# Reshaping a minibinder against ADP-ribosyl-(dinitrogen reductase) hydrolase

The target is an ADP-ribosyl-(dinitrogen reductase) hydrolase from Pseudomonadota, possibly just one domain of it.

Target sequence: MKNLITSQSVLDHIWEKHQLRRVDVEECFLNHFESKYIEDDRTKNKTNPPTYWFISENHQSVRLKVACVFKDGHVYLKTAYPPNEVELSIYNNSK

The binder is a helical miniprotein of 82 residues.

Starting sequence: MKEVIRRLAEIIREVGGSASEEELRRRALAEVRGARPESAVERVELMLLIAPVFFKRRRAVKDPEEREFLKRLQRRLHRQLQ

Co-folded model of the target and the binder:
Amino acid sequence: MKNLITSQSVLDHIWEKHQLRRVDVEECFLNHFESKYIEDDRTKNKTNPPTYWFISENHQSVRLKVACVFKDGHVYLKTAYPPNEVELSIYNNSK
Amino acid sequence: MKEVIRRLAEIIREVGGSASEEELRRRALAEVRGARPESAVERVELMLLIAPVFFKRRRAVKDPEEREFLKRLQRRLHRQLQ
């Protein structure tokens, strides 16, 4: 998936904290049938371009939140991790 | 690929103008159908190229109904690519 950009520092972080690899993130994009993206518009977390997040799963059916930025035809991974119940509720209730 | 993205941007710029939502949806679906890659990875890559065009337009549009149309249209295009 050539337009998915994953820096080494981001890959190290998601591995150290969550035992996730780039392939888990790629699978989440492949499995994201809803194509629903939630903008993270919290004042302290505002980015330019904005950060978007979604919930999907890898091919082992592990439920994962993926946060990314869209810029110049590329998607930059910010983080990925198993969502908590609050995040799942927000995602499921968003239209 | 760049030409499809440019045409989609033109189509969604017309939201709120004289063209109906049904007409805009029909035109957008035709563009994506004509450009659909055979590879699943390339189809997701095209979806990821389309997304920021829609995000930019959604942020510019003030009418909530127009924003909802743009959200539903983006998802419809992504389903077409599935």

The site spans the target's N-terminus (Met1 to Asn3), helix residues Phe29 and Leu30, the loop from His32 to Tyr37, and strand residues Tyr52, Phe70 and Val75. Binder helix 3 covers most of it, while helix 4 runs along the loop.

All structures and effects on binding described here come from computation rather than experiment. Each trial modifies the current lead, meaning the best design so far, and is compared with it.

## The two contact helices

Under the Arg58Leu/His78Thr variant, interaction with the target is predicted to be strongly disfavoured. Binder His78 starts out packed against target Ser35 and hydrogen-bonded to it, while Arg58 only grazes target Tyr37. The variant cannot be placed reliably on the target, and neither change can be blamed alone.

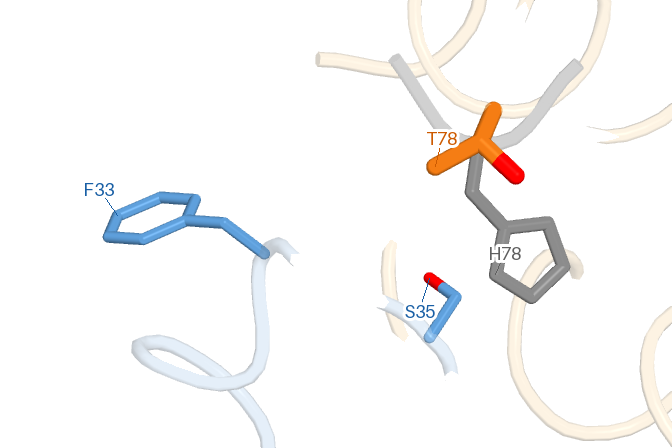
His78Thr near target Phe33 and Ser35, with the old side chain gray, the new one orange and target residues blue. The close-ups each come from a single predicted structure, whose polar contacts are dashed; the text goes by what most predictions agree on, which may be fewer bonds.

With Leu48Phe, the modelled binder appears to bind far less tightly. Binder Leu48 sits on helix 3 among target Phe29, Phe70 and Val75, and no convincing complex emerges with phenylalanine. Both residues are hydrophobic, so the larger, flat ring is probably a poorer fit.

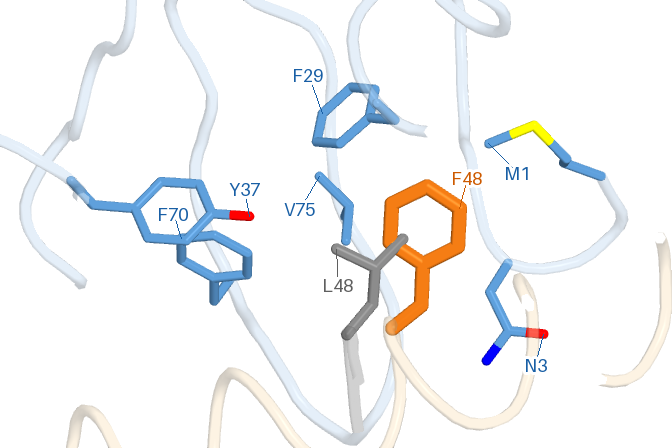
Leu48Phe among target Phe29, Phe70 and Val75.

Assessed next, Gln74Met/Gln82Asn is predicted to underperform the current lead badly. Binder Gln74, on helix 4, skims target Tyr37, and the terminal Gln82 rests on target Phe33. The variant has no dependable binding geometry, which these modest contacts do not explain.

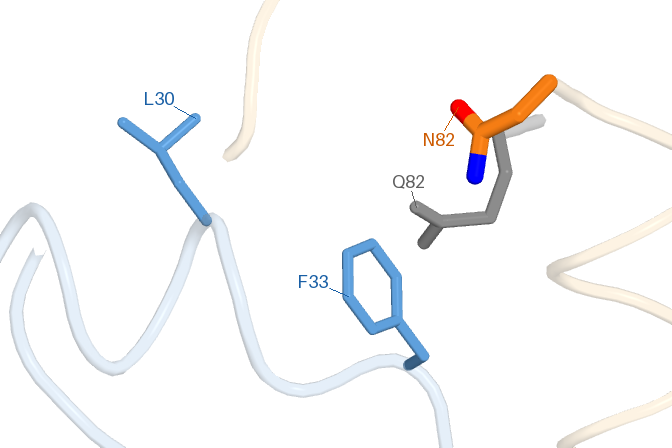
Gln82Asn, laid onto the earlier design's pose, near target Leu30 and Phe33.

Under Met47Arg/Lys56Asp, the computed interaction is favoured, and both changes carry forward. Neither original helix 3 residue holds a lasting contact. Binder Arg47 now brushes target Phe29, Leu30 and His32, while Asp56 stays out of contact. Helix 4 also adjusts: His78 gains a hydrogen bond to the target's Glu34 backbone, and binder Arg75 loses most of its hold. Arginine's reach may help, but its effect is not isolated.

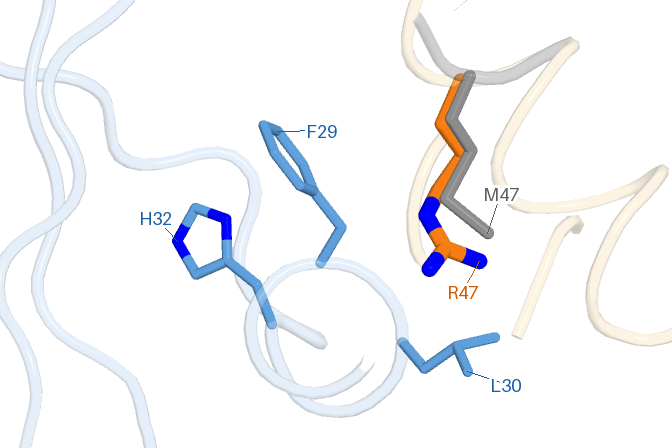
Met47Arg beside target Phe29, Leu30 and His32.

## The target's N-terminus and neighbouring helix

With Ala40Val/Val44Phe/Arg59Trp/Arg75Ala, predicted binding is much weaker. Binder Phe44 keeps valine's partners, target Met1, Phe29 and Leu30, but neighbouring Glu45 loses its hold on target Asn3, which suggests crowding. Binder Trp59 trades a salt bridge to target Glu39 and a hydrogen bond to target Tyr52 for contact with Pro50, another plausible cost. Positions 40 and 75 make little contact before or after.

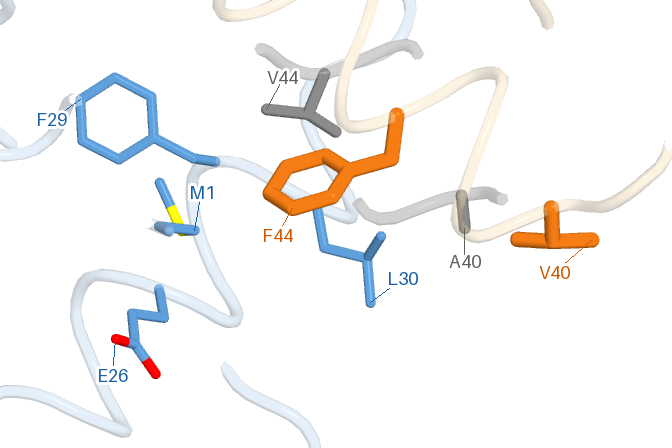
Val44Phe and Ala40Val near target Met1, Glu26, Phe29 and Leu30.

Assessed alone, Glu45Trp is expected to fall far short of the current lead. Binder Glu45 lies along target Met1, Lys2 and Asn3, hydrogen-bonding to the Lys2 backbone and, through its own backbone, to Asn3. Tryptophan retains only packing against Asn3. A bulky ring apparently cannot sustain this polar network.

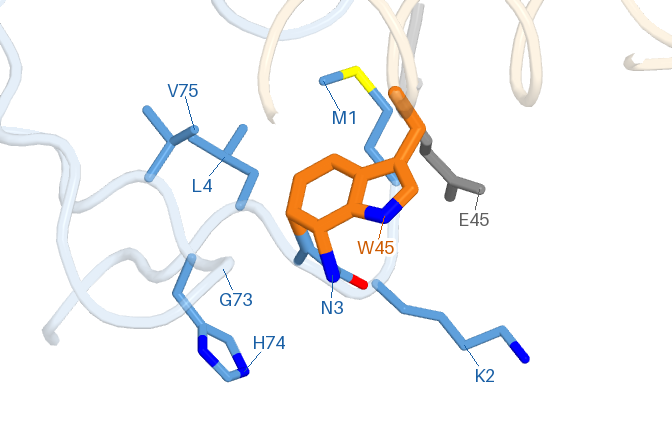
Glu45Trp beside target Met1, Lys2 and Asn3.

Under Val44Ala, the modelled interaction is favoured, giving a new lead. Of target Met1, Phe29 and Leu30, alanine touches only the last. However, binder Arg47 gains hydrogen bonds to the target backbone at Leu30 and His32 and settles against Phe33. A smaller residue at 44 may let helix 3 seat better, outweighing contacts lost by binder Arg59 and His78.

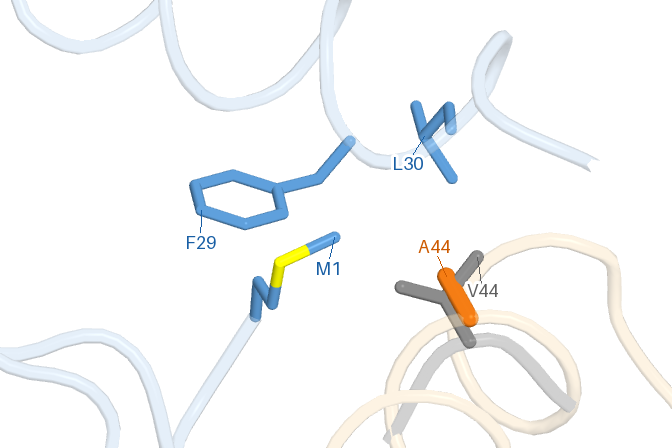
Val44Ala facing target Met1, Phe29 and Leu30.

## Helix 3 across the target's strands

With Arg59Gln, the binder is predicted to bind less tightly. Binder Arg59 hydrogen-bonds to target Tyr52, whereas glutamine only just reaches target Tyr52 and Glu39. The shorter side chain seems to give up that bond with nothing in return.

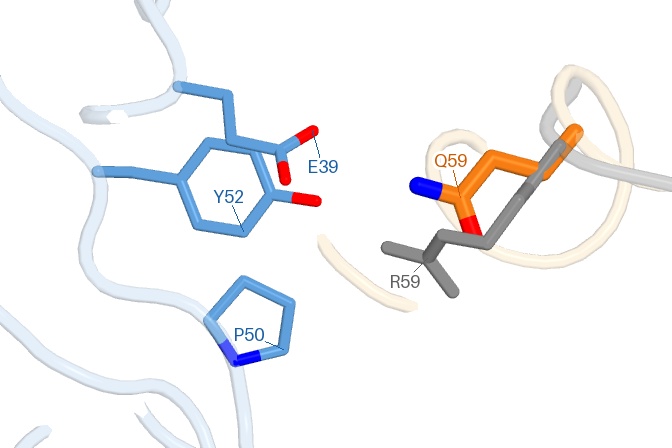
Arg59Gln near target Glu39, Pro50 and Tyr52.

Assessed together, Arg47His/Leu48Ile/Arg59Lys/Gln74Asp trails the current lead by a wide computed margin. Binder His47 loses arginine's links to target His32 and Phe33, and Ile48 exchanges target Phe70 for Met1. Binder Lys59 gains a salt bridge to target Glu39, and Asp74 hydrogen-bonds to target Ser35. These added polar contacts apparently cannot offset a disturbed centre.

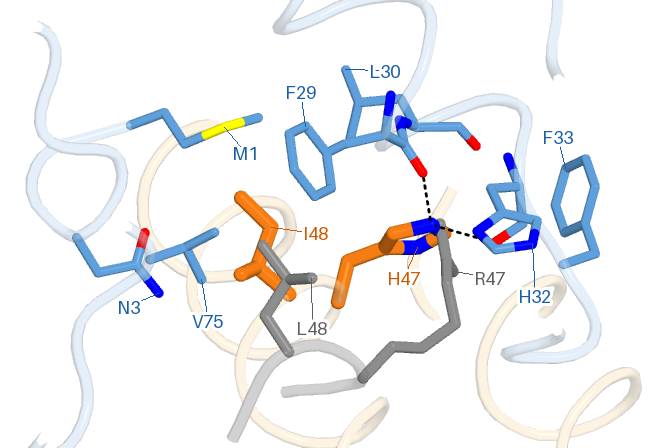
Leu48Ile and Arg47His among target Met1, Phe29, Leu30, His32 and Val75.

Under Pro52Tyr, interaction is expected to be disfavoured. Binder Pro52 touches only target Phe70, and tyrosine extends over Lys71, Asp72 and Gly73 as well. Meanwhile binder Leu48 leaves target Phe70, and Arg59 loses its hydrogen bond to target Tyr52. The extra coverage may cost more elsewhere than it gains.

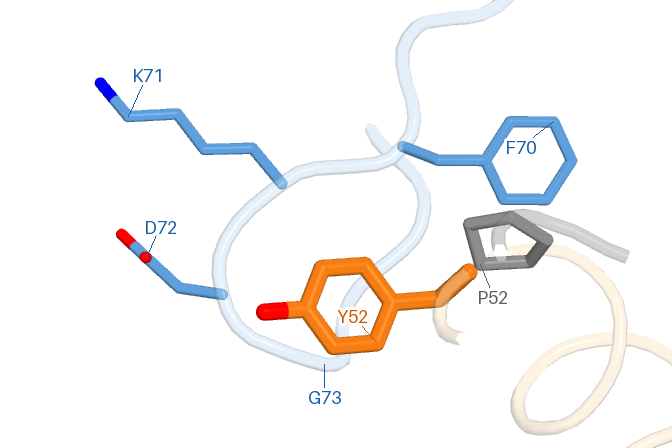
Pro52Tyr against target Phe70, Lys71, Asp72 and Gly73.

With Ala51Gly/Pro52Met, the modelled binder holds on far less tightly. Binder Met52 keeps target Phe70 and adds Gly73, but Gly51 loses alanine's contact with Phe70, and binder Arg59 again loses its hydrogen bond. Glycine also tends to destabilise helices, which could add to the penalty.

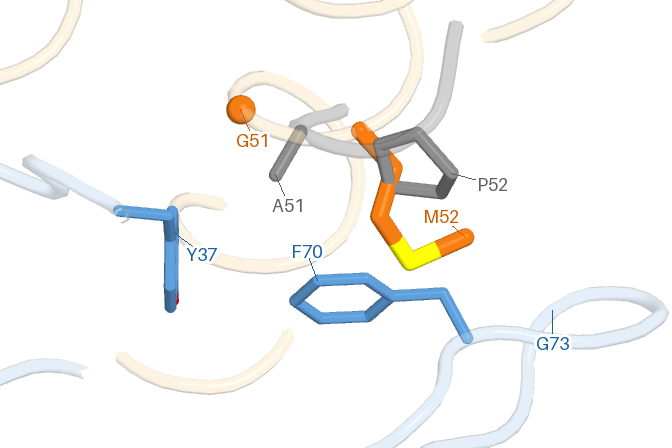
Pro52Met and Ala51Gly near target Tyr37, Phe70 and Gly73.

Assessed as a set, Glu45His/Pro52Ala/Phe55Leu/Leu81Gln is predicted to do much worse than the current lead. It replaces the binder's link to the target N-terminus and shrinks Phe55, which nestles among target Tyr37, Tyr52 and Phe70. Binder Pro52 also touches Phe70, while Leu81 has no regular partner. Without a trustworthy pose, the causes remain unclear.

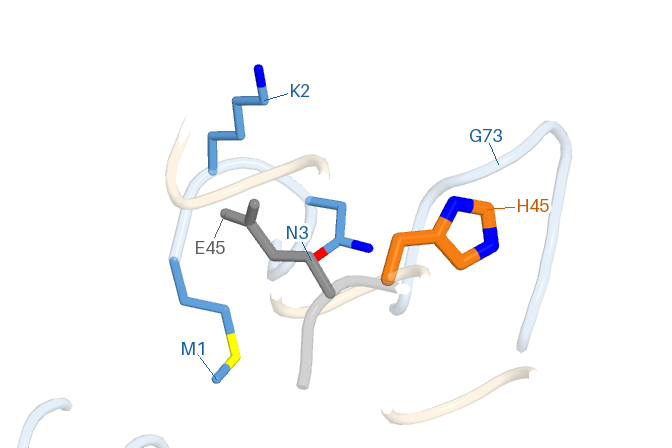
Glu45His, laid onto the earlier design's pose, near target Met1, Lys2 and Asn3.

Under Ala40Val/Pro52Trp/Arg59Val/Gln82Leu, the computed interaction is favoured, and all four changes enter the lead. Binder Trp52 spreads from target Phe70 to Gly73, and Leu82 offers target Phe33 a more hydrophobic partner than glutamine. Binder Val40 still only grazes target Leu30, and Val59 gives up the bond to target Tyr52. Elsewhere, binder Arg75 regains target Ser35 and Lys36, while Arg47 releases target His32 and Phe33.

It is tempting to credit tryptophan, but tyrosine covers the same residues and fares worse than proline. The gain belongs to the combination.

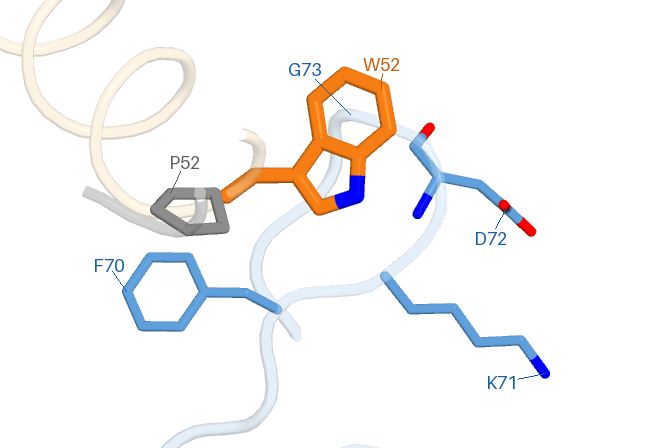
Pro52Trp against target Phe70, Lys71, Asp72 and Gly73.

## Helix 3 around target Asn3 and Leu30

With Glu45Met, the binder is expected to bind far less tightly. Methionine has similar reach but lacks the carboxylate that can accept a hydrogen bond from the target's Lys2 backbone, and no reliable complex results. Together with Glu45Trp, this suggests that glutamate's polar chemistry matters here.

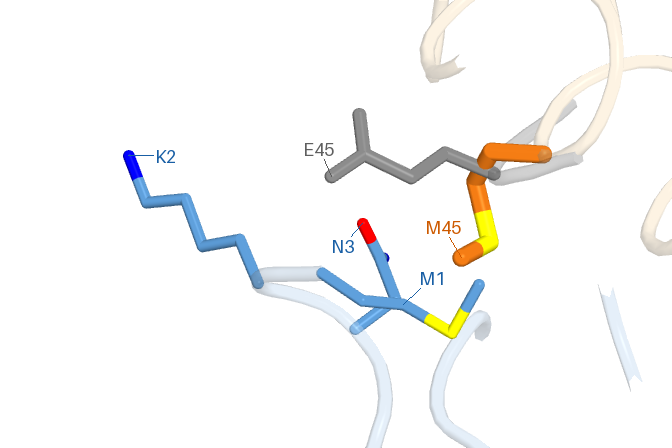
Glu45Met beside target Met1, Lys2 and Asn3.

Assessed as a pair, Leu48Arg/Leu49Tyr falls far behind the current lead in the prediction. In the lead, binder Leu48 contacts target Met1, Asn3, Phe29 and Val75, and Leu49 rests on target Gly73. The variant's placement is uncertain, but burying a charge in that largely hydrophobic pocket is a likely problem.

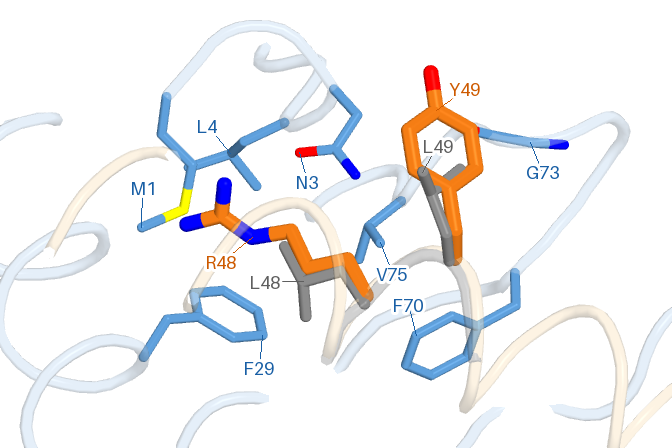
Leu48Arg and Leu49Tyr, laid onto the earlier design's pose, near target Phe29, Gly73 and Val75.

Under Arg13Ala/Leu48Phe/Trp52Met/His78Ala, the modelled interaction is disfavoured. The binder shifts: Phe48 additionally reaches target Leu4, and Met52 leaves target Phe70 to lie against Asn3 and Gly73 to Val75. Binder Ala78 loses histidine's hydrogen bond, and position 13, on helix 1, remains out of contact. Binder Glu45 comes away from target Met1 and Lys2, which may explain the decline.

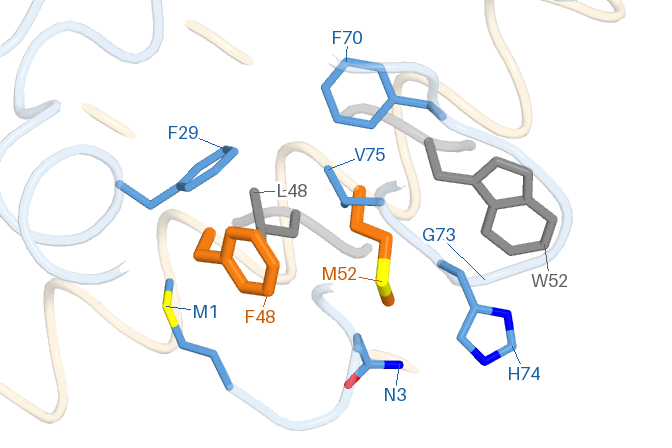
Leu48Phe and Trp52Met among target Asn3, Phe29, Phe70, Gly73 and Val75.

With Val40Arg/Leu49Tyr, predicted binding is about as tight as before, so the lead stays unchanged. Binder Arg40 leans on target Leu30 and hydrogen-bonds to Asn31, while Tyr49 keeps target Gly73 and adds Asn3. These contacts bring no clear benefit, perhaps because polar groups at the rim interact about as well with water.

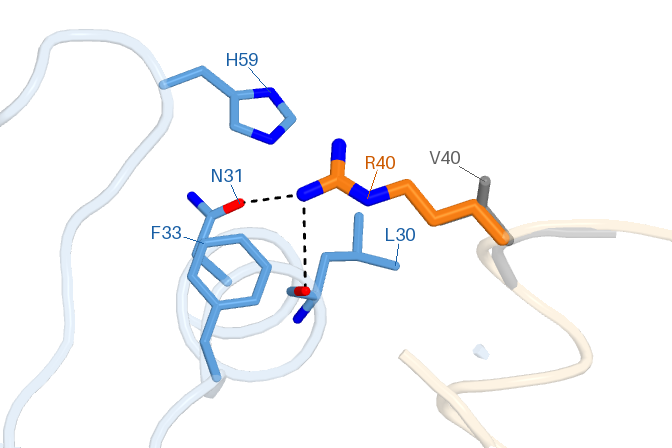
Val40Arg near target Leu30, Asn31 and Phe33.

## The target's loop and adjoining aromatic patch

Assessed alone, His78Ala is predicted to perform like the current lead and is not kept. Binder His78 hydrogen-bonds to the target's His32 backbone and lies against His32 and Ser35, whereas alanine hardly reaches the loop. New packing by binder Ala44, Arg47 and Val59 may compensate. The earlier four-change variant containing His78Ala therefore probably suffers from its other changes.

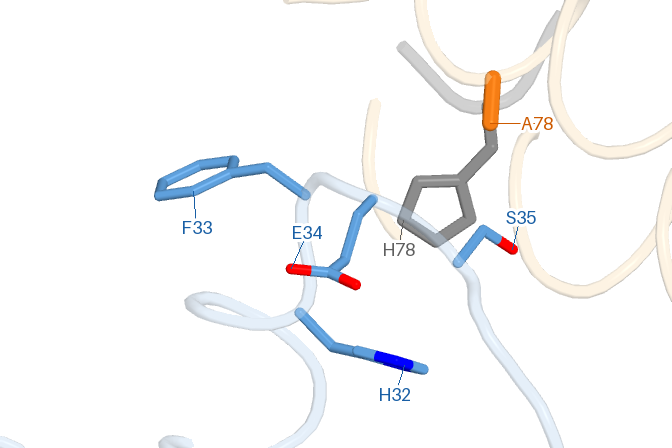
His78Ala beside target His32, Phe33, Glu34 and Ser35.

Under Phe55Thr/Arg75Ser/His78Gln/Leu82Phe, the computed interaction is heavily disfavoured. Binder Thr55 keeps target Tyr52 but loses Tyr37 and Phe70. Binder Ser75 and Gln78 lack their predecessors' hydrogen bonds to the loop, while Phe82 stays on target Phe33. Losing aromatic packing and loop bonds together plausibly accounts for the drop.

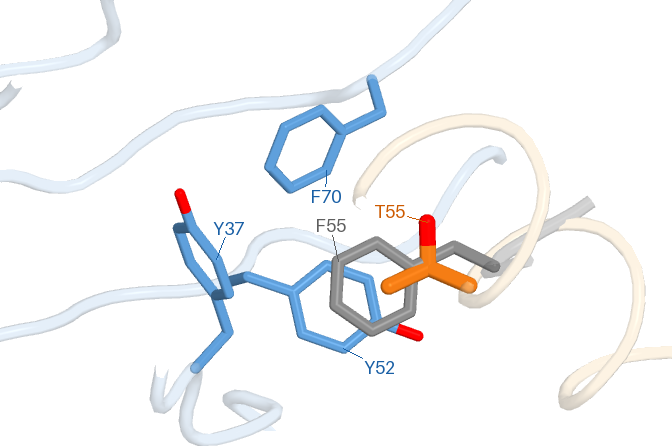
Phe55Thr among target Tyr37, Tyr52 and Phe70.

## The whole interface

The best design carries Ala40Val/Val44Ala/Met47Arg/Pro52Trp/Lys56Asp/Arg59Val/Gln82Leu. It is predicted to bind far better than the starting design, with a confidently modelled interface.

Final sequence: MKEVIRRLAEIIREVGGSASEEELRRRALAEVRGARPESVVERAELRLLIAWVFFDRRVAVKDPEEREFLKRLQRRLHRQLL

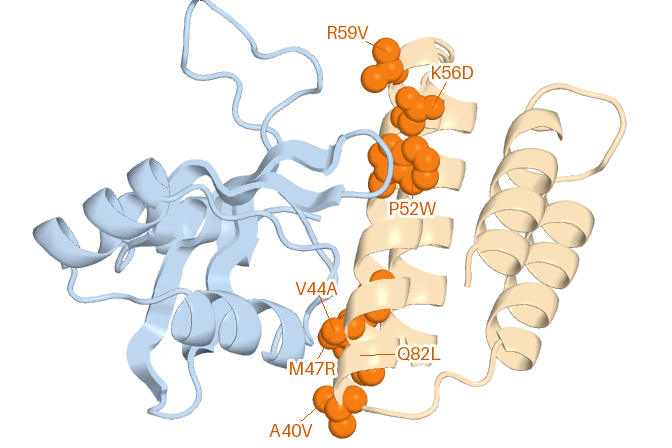
The final complex, with the target pale blue, the binder pale orange and side chains that differ from the start as orange spheres.

The predictions favour a binder anchored by helix 3. The clearest preferences, each tested by a single change, are glutamate at 45 for the target's N-terminus, leucine at 48 for the pocket at target Phe29 and Val75, and a small alanine at 44.

Combined changes suggest arginine at 47 to bond with the target backbone, alanine at 51 against target Phe70, and phenylalanine at 55 in the aromatic patch. Binder Trp52, Val59 and Leu82 are supported only as a set with Val40; before that set, arginine is preferred to glutamine at 59. On helix 4, Lys71 and Arg75 supply hydrogen bonds, while His78 appears dispensable.

The predictions argue against hydrophobic replacements at 45, a ring or charge at 48, and, less directly, bulk at 44 or smaller residues at 51 and 55. They favour preserving the fit of these central positions over adding contacts at the rim.